Computed variants of a minibinder against an AraC effector-binding domain protein

The target is a bacterial AraC effector-binding domain-containing protein.

Target sequence: MKIEEKTLEPLLIAGIRTRGKYSECDKLFSTLGRRVGRHISGPGMNLYYDEEYREEDADFESCFPIRKPIDVEGVDIRELPGGRCLSYLHHGPYETLCESYEKIFDHSQSIGMQIKYPIREIYIKGPGMIFRGNPKKYITEIQFLFKD
Starting binder, the first baseline: SRKEELEEIRKKGEKLLKKFQKLKKSGKITKEQLEEIMEELDQMPIVWGPSEEVMEKAKKMAAKYEETGDLEILEELIAYMLKSLQKYIEENQ

This is the structural model for those sequences.
């Protein structure tokens, strides 16, 4: 288990926030690809605003980092704040993500951390726009920012 | 420009198809080469932004390829994406 502390730089993103099922993120990423694709500068991310797991009624945002400010209808263009975070790299299928979340959450409690929501989930290596790829090779970064 | 970006993707798609066809004909295509081809193909939609109809069909073909390993399906998928991009460019001139 390797939980690291990192200091994040502010990050310009294009995002769509929704309230629904987590599985809806595929459609949001596709919509973002159609609307801002040429400006995308890094891996896709989900931002989770709920403090509890709510698979059917989740308040989450799917987003991509982008190179420069743009104005696109139906897409929120803004800078995510930087700051100190706990970072954990999950290796493998999404089905085992809950084990990684348990580890980083337990660590956060052990150090008395107050978490600044949303939680960030970065798909460093995952399914592409067309292909699923090999889930055993997925890499997902979980980031909990420290509340100031 | 947007037109130049789309033409660049189209040219990369043509090179990708030819590269795949050459590797398939050789009979010696490696897992690493297939992964590279798949990664290159995954980049086309990011800049182009295909319709939901094109993406849905592409994903179905990709799933079938991933299940079967049938290189003919992968070739058909690459060709489909290239043809769809060319049609898009022609319609938006």
């Amino acid at each position: 288990m390797k939980i690291e502390e990192k200091t994040l730089e502010p990050l310009l993103i294009a995002g769509i926030r929704t309230r629904g099922k987590y599985s809806e993120c595929d459609k949001l990423f596709s919509t973002l690809g159609r609307r801002v694709g040429r400006h995308i500068s890094g891996p896709g991310m989900n931002l989770y605003y709920d403090e509890e797991y709510r698979e059917e009624d989740a308040d989450f945002e799917s987003c991509f980092p982008i190179r420069k400010p743009i104005d696109v209808e139906g897409v929120d263009i803004r800078e995510l704040p930087g700051g100190r975070c706990l970072s954990y790299l999950h290796h493998g299928p999404y089905e085992t993500l809950c084990e990684s979340y348990e580890k980083i959450f337990d660590h956060s409690q052990s150090i008395g951390m107050q978490i600044k929501y949303p939680i960030r989930e970065i798909y460093i290596k995952g399914p592409g726009m067309i292909f699923r790829g090999n889930p055993k090779k997925y890499i997902t970064e979980i980031q909990f920012l420290f509340k100031d | 420009s947007r037109k130049e970006e789309l033409e660049e993707i189209r040219k990369k798609g043509e090179k990708l198809l030819k590269k795949f066809q050459k590797l398939k004909k050789s009979g010696k295509i490696t897992k690493e080469q297939l992964e590279e081809i798949m990664e290159e193909l995954d980049q086309m939609p990011i800049v182009w932004g295909p319709s939901e109809e094109v993406m849905e069909k592409a994903k179905k073909m990709a799933a079938k390829y991933e299940e079967t390993g049938d290189l003919e399906i992968l070739e058909e998928l690459i060709a489909y994406m290239l043809k769809s991009l060319q049609k898009y460019i022609e319609e938006n001139q």

Every structure and outcome here was computed from a model's view of the interface, and none was measured in a laboratory.

The first variant carried two edits, Glu5 to Ala in the binder's helix 1 and Pro45 to Thr in helix 2. Glu5 had only grazed the target's Arg38, while Pro45 had packed against the target's Met129 and Ile130. The pair was predicted to bind more weakly, so the baseline stood. Ala5 made no steady contact, and Thr45 kept Met129 but lost Ile130. Threonine's polar hydroxyl probably suits this greasy patch less well than proline did.

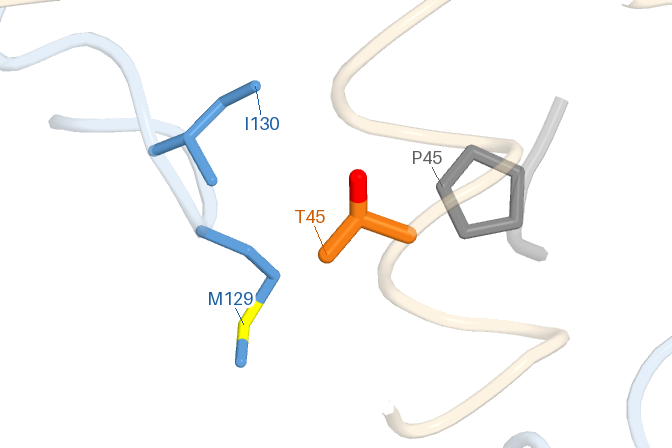
Pro45 to Thr near target residues Met129 and Ile130, with the old side chain gray, the new one orange and the target blue. In every panel, a dashed line is a polar contact in that particular model; some don't hold up in repeat predictions, and the text doesn't count them.

The next variant joined Ile46 to Leu in helix 2 with Met55 to Phe in helix 3. Ile46 had packed on the target's Gly37, Ile40 and Met129, and Met55 on Met129 alone. Predicted affinity was higher, and both edits were carried into a new baseline. Leu46 now lay against Gly33, Gly37 and Met129, its backbone hydrogen-bonded to that of Arg38. Phe55 reached Ser30, Arg34, Met129 and Ile130. The larger, aromatic Phe55 may have helped by covering more of the target, though the two edits were not separated.

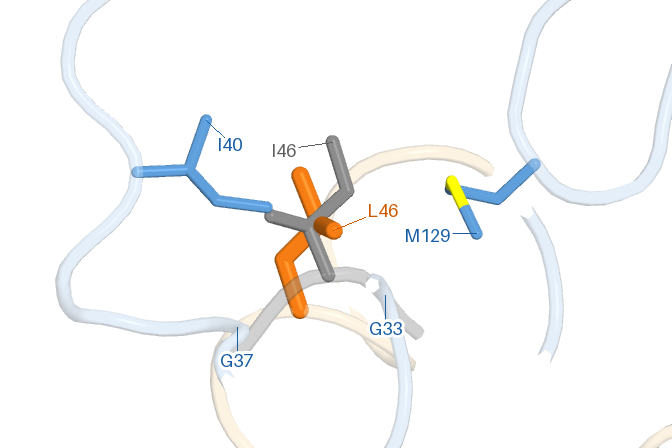
Ile46 to Leu, shown with target residues Gly33, Gly37, Ile40 and Met129.

Two helix 2 edits followed, Met38 to Ala and Pro45 to Val. Met38 had packed on the target's Phe131; Pro45 now only brushed Gly33, Met129 and Ile130. The calculation gave essentially no change, and the baseline was kept. Ala38 still packed on Phe131, and Val45 settled against Met129 and Ile130. Valine is a good match for that greasy pair, but any benefit was too small to show, or was offset elsewhere.

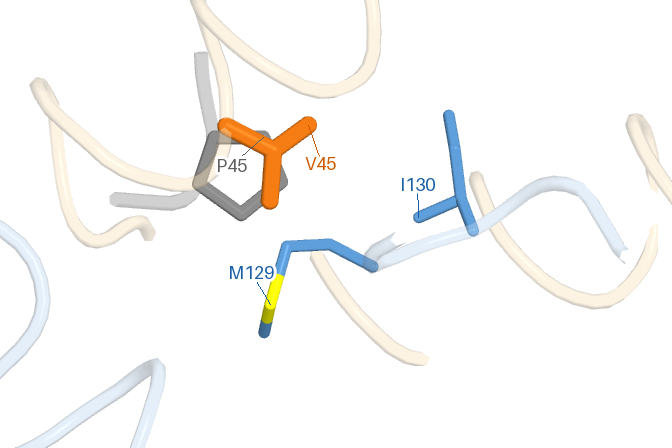
Pro45 to Val, shown with target residues Met129 and Ile130.

Met38 to Ala appeared again, this time with Val47 to Asp, also in helix 2. Met38 still packed on Phe131, and Val47 had no steady partner. This variant was favored by the calculation, and both edits joined the baseline. Ala38 kept its contact with Phe131, the binder's Tyr65 now packed there too, and Asp47 came just within reach of the target's Arg38. A negative charge near that arginine is a plausible source of the gain, although the contact was slight.

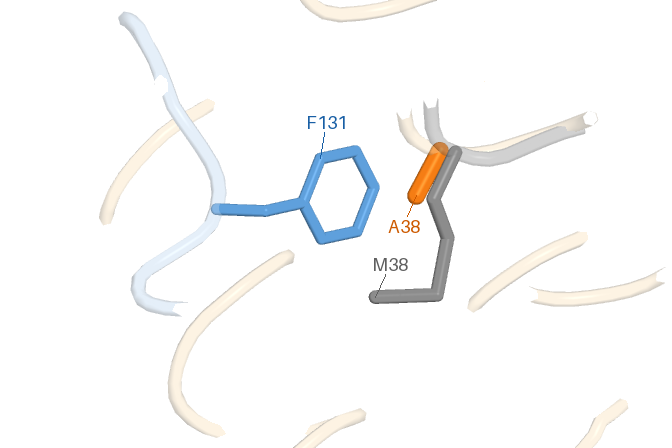
Met38 to Ala, shown with target residue Phe131.

The following variant paired Ala38 to Val with Pro50 to Asp, the latter in the loop between helices 2 and 3. Ala38 had packed on Phe131, and the backbone of Pro50 had hydrogen-bonded to the target's Arg34. The pair was computed to be strongly unfavorable, and the baseline was unchanged. Val38 still packed on Phe131, but Asp50 held nothing steadily, and Leu46 lost Gly33 and Gly37. A new salt bridge from the binder's Glu5 to Arg38 did not compensate. The lost loop hydrogen bond and the looser Leu46 may explain the drop, but the bulkier Val38 cannot be cleared of blame.

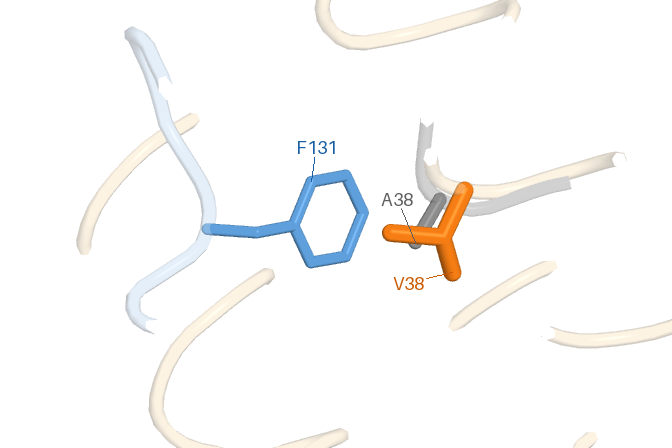
Ala38 to Val, shown with target residue Phe131.

Leu41 to Lys in helix 2 then came with Glu52 to Gln in helix 3. Leu41 had packed on Phe131, and Glu52 had lightly touched the target's Lys27 and Arg34. The variant was predicted to bind far more weakly, and neither edit was kept. Lys41 still lay on Phe131 and Gln52 gained a hydrogen bond to Arg34, yet the binder's Lys59 lost its salt bridge with the target's Asp26. A charged lysine is probably a poor replacement for leucine on this greasy surface.

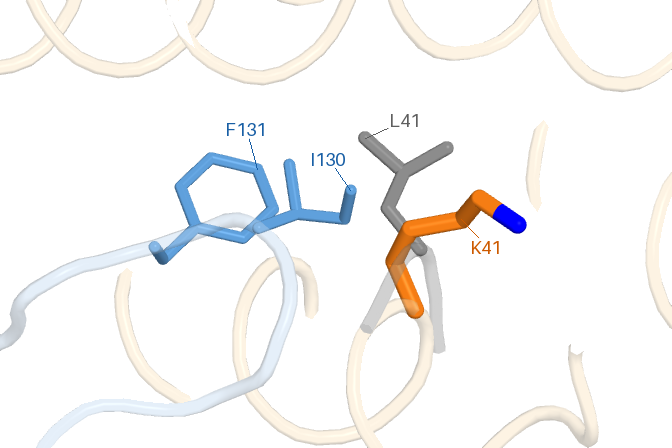
Leu41 to Lys, shown with target residues Ile130 and Phe131.

Asp42 to Asn and Pro45 to Val, both in helix 2, made up the next variant. The Asp42 side chain had hydrogen-bonded to the backbone of Met129, Ile130 and Phe131 while packing on Gly128 and Phe131. Pro45 had packed on Met129. The pair was predicted to bind more tightly and became the baseline. Asn42 kept every contact of its predecessor, and Val45 added Ile130, where the binder's Ala58 now packed as well. The extra greasy contact is the likeliest visible reason; what Asn42 contributed cannot be read from its unchanged contacts.

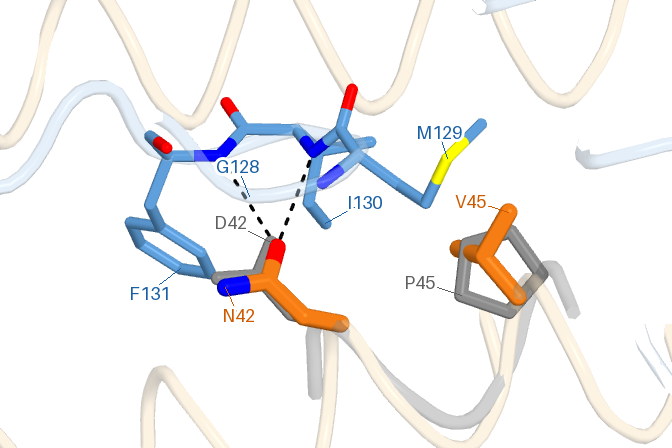
Asp42 to Asn and Pro45 to Val, shown with target residues Gly128, Met129, Ile130 and Phe131.

Next came Asp47 to Asn in helix 2 and Glu66 to Met in helix 3. Asp47 had grazed Arg38. Glu66 had packed on Phe131 and Arg132, its side chain hydrogen-bonded to the backbone of the target's Arg132 and Gly133. Together the edits were expected to reduce affinity greatly, and the baseline stayed. Met66 kept only Phe131, Asn47 touched Gly37 and Arg38 lightly, and Leu46 lost its backbone bond to Arg38. Methionine has no carboxylate to replace glutamate's hydrogen bonds, which probably accounts for part of the loss.

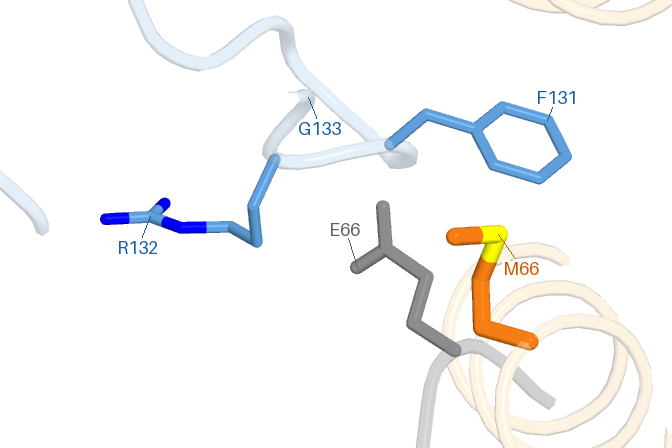
Glu66 to Met, shown with target residues Phe131, Arg132 and Gly133.

Arg2 to Trp in helix 1 was combined with Leu74 to Met in helix 4. Arg2 had packed on the target's Arg38 despite their like charges, and Leu74 had packed on Phe131. Predicted affinity was lower, and the baseline remained. Yet Trp2 still packed on Arg38 and Met74 on Phe131, so the contacts do not explain the result.

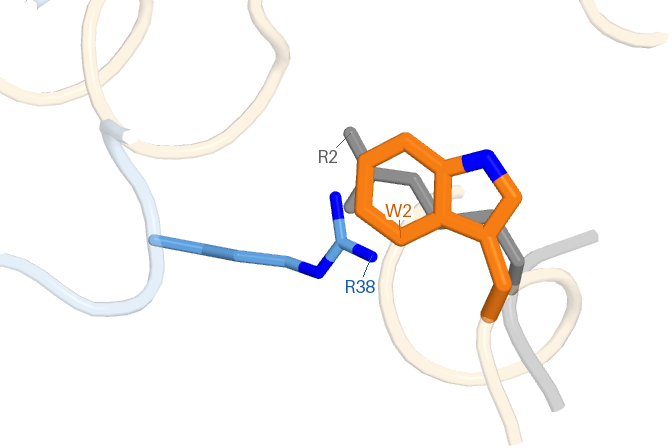
Arg2 to Trp, shown with target residue Arg38.

Arg2 to Glu was then joined by Lys59 to Leu in helix 3. Arg2 was the same close neighbor of Arg38, while Lys59 had formed a salt bridge with Asp26 and packed on Ile130. The calculation strongly disfavored the pair, and the baseline held. Glu2 made no steady contact, even though its charge is opposite to that of Arg38. Leu59 kept Ile130 but, being uncharged, could not pair with Asp26, which is a likely part of the cost.

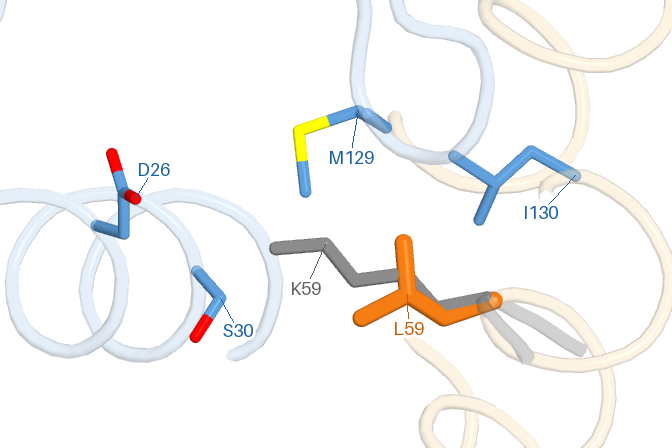
Lys59 to Leu, shown with target residues Asp26, Ser30, Met129 and Ile130.

Another variant brought together Arg2 to Trp and Glu52 to Gln. Arg2 had packed on Arg38, and Glu52 on Arg34. The result was computed to be unfavorable, and the baseline was retained. Trp2 again packed on Arg38, while Gln52 merely skimmed Arg34. Neutral glutamine lacks the negative charge that suits an arginine, a reasonable but partial explanation given the edit beside it.

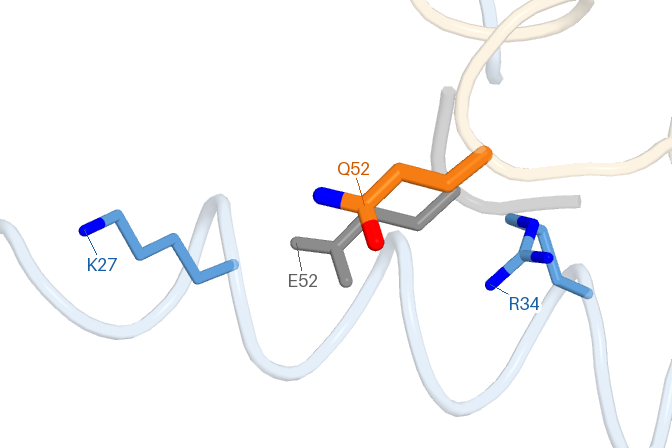
Glu52 to Gln, shown with target residues Lys27 and Arg34.

Two helix 3 edits came next, Glu52 to Leu and Phe55 to Leu. Glu52 had packed on Arg34, and Phe55 on Ser30, Arg34, Met129 and Ile130. Predicted affinity was about level with the baseline, which was left as it was. Leu52 touched Arg34 only lightly, and Leu55 kept Ser30 and Arg34 but lost Met129 and Ile130. Lys59 gained a hydrogen bond to Ser30, which may have offset some of the contact lost with the smaller Leu55.

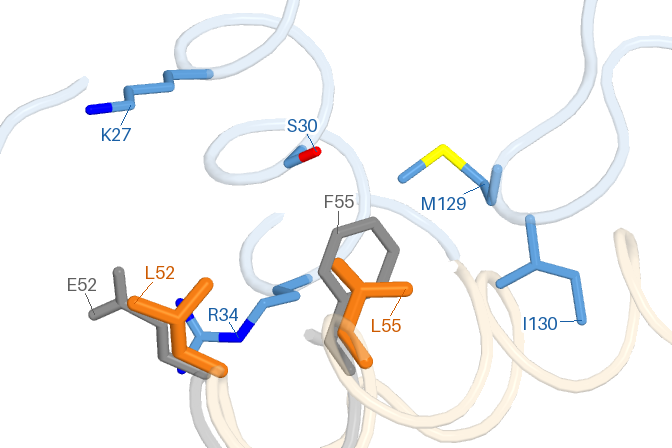
Phe55 to Leu and Glu52 to Leu, shown with target residues Lys27, Ser30, Arg34, Met129 and Ile130.

Tyr65 to Leu and Glu66 to Asp, neighbors in helix 3, formed the following variant. Tyr65 had packed on Phe131; Glu66 had kept its packing on Phe131 and Arg132 and its hydrogen bonds to the backbone of Arg132 and Gly133. The pair was predicted to bind more weakly, and the baseline did not move. Leu65 hardly met Phe131, and Asp66 lost all steady contact. Aspartate carries the same charge as glutamate on a shorter side chain, so it probably falls short here.

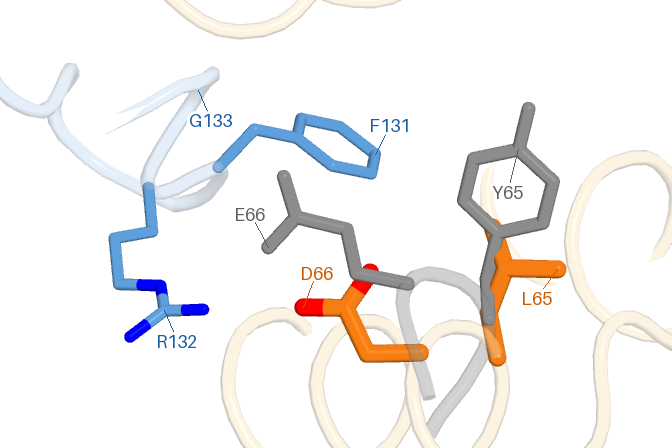
Glu66 to Asp and Tyr65 to Leu, shown with target residues Phe131, Arg132 and Gly133.

Arg2 to Phe was paired with Leu74 to Gln. As before, Arg2 had packed on Arg38 and Leu74 on Phe131. Affinity was predicted to be much lower, and the baseline was kept. Phe2 found no steady partner. Gln74 remained on Phe131, but Val45 lost Ile130 and Leu46 lost Gly37. A new salt bridge between the binder's Glu66 and the target's Arg132 did not rescue the variant. Polar glutamine is probably a poorer companion for Phe131 than leucine.

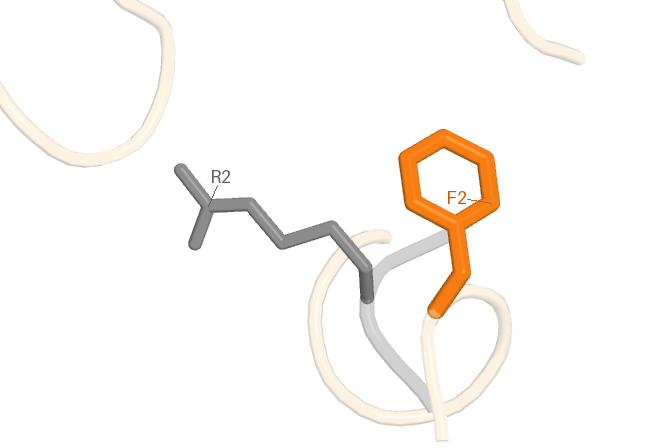
Arg2 to Phe, with the old binder laid onto the new pose and no target residue close enough to be drawn.

In helix 2, Asn42 to Asp accompanied Leu46 to Asp. Asn42 had hydrogen-bonded to the backbone of Met129, Ile130 and Phe131; Leu46 had packed on Gly33, Gly37 and Met129 and shared a backbone hydrogen bond with Arg38. This variant was computed to be highly unfavorable, and the baseline survived. Asp42 kept its hydrogen bonds, as aspartate had in earlier baselines, but Asp46 retained only Met129. A charged side chain in leucine's greasy place is the more likely culprit.

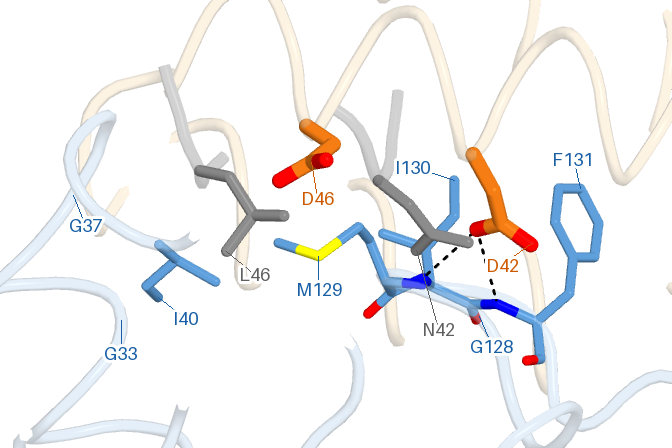
Asn42 to Asp and Leu46 to Asp, shown with target residues Gly33, Gly37, Ile40, Gly128, Met129, Ile130 and Phe131.

Pro50 to Trp in the loop and Lys59 to Phe in helix 3 were introduced together. Pro50 had only grazed Arg34, and Lys59 had bridged to Asp26 while packing on Ile130. The pair was strongly disfavored by the calculation, leaving the baseline in place. Trp50 did no more than Pro50 had, and Phe59 kept Ile130 but lost Asp26. Like leucine at this position, phenylalanine has no charge to offer Asp26.

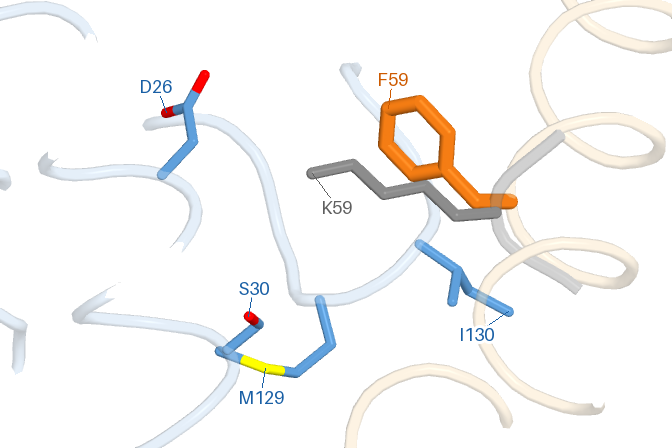
Lys59 to Phe, shown with target residues Asp26, Ser30, Met129 and Ile130.

Glu66 to Arg was combined with Leu74 to Phe. Glu66 had held Phe131, Arg132 and the backbone of Arg132 and Gly133, and Leu74 had packed on Phe131. The variant was predicted to bind far more weakly, and the baseline was not replaced. Arg66 made no steady contact, while Phe74 stayed on Phe131. The Lys59 salt bridge with Asp26 was also lost. Placing a positive charge near the target's Arg132 probably causes repulsion.

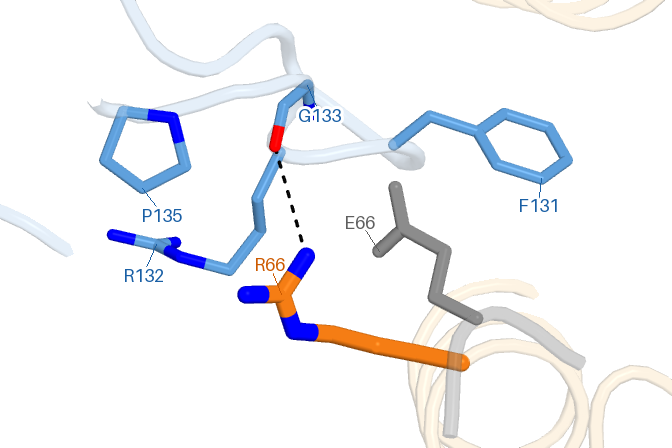
Glu66 to Arg, shown with target residues Phe131, Arg132, Gly133 and Pro135.

The best design was therefore the baseline set by Asp42 to Asn and Pro45 to Val, which also carried Met38 to Ala, Ile46 to Leu, Val47 to Asp and Met55 to Phe. It was predicted to bind far more tightly than the starting binder.

Best design: SRKEELEEIRKKGEKLLKKFQKLKKSGKITKEQLEEIAEELNQMVLDWGPSEEVFEKAKKMAAKYEETGDLEILEELIAYMLKSLQKYIEENQ

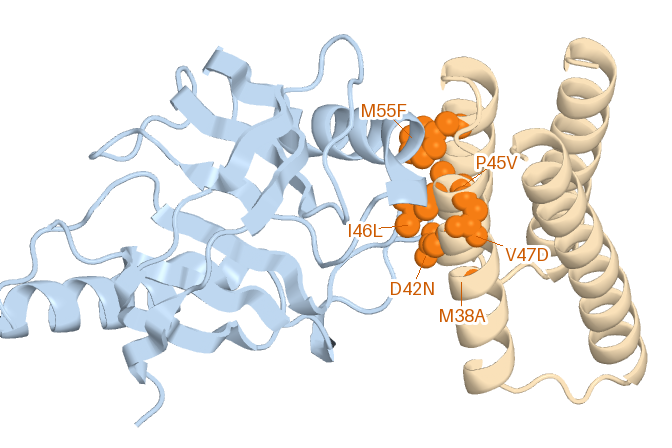
The whole complex, with the target pale blue, the binder pale orange and the side chains that differ from the start shown as orange spheres.

The predictions favor a binder that covers the target's greasy Met129, Ile130 and Phe131 while meeting the polar and charged groups around them. Leucine suits positions 41 and 46, where charged replacements came with large predicted losses, and valine at 45 reaches both Met129 and Ile130. Alanine is enough at 38. Phenylalanine at 55 covers the most target surface, though leucine was tolerated alongside another edit. Leucine is also the safer choice at 74: methionine, glutamine and phenylalanine all appeared in weaker pairs, despite still touching Phe131.

Among the polar positions, Glu66 looks most demanding, since methionine, aspartate and arginine each lost its hydrogen bonds. Lys59 should keep its positive charge for Asp26. Asparagine or aspartate at 42 can bond to the target's backbone, and an acidic residue at 47 suits nearby Arg38. Glutamate at 52 faces Arg34; glutamine there appeared only in weaker pairs, while leucine came with no net change. Arg2 is best left alone, although its closeness to Arg38 does not explain why. Most edits were tested in pairs, so these single-position lessons remain provisional.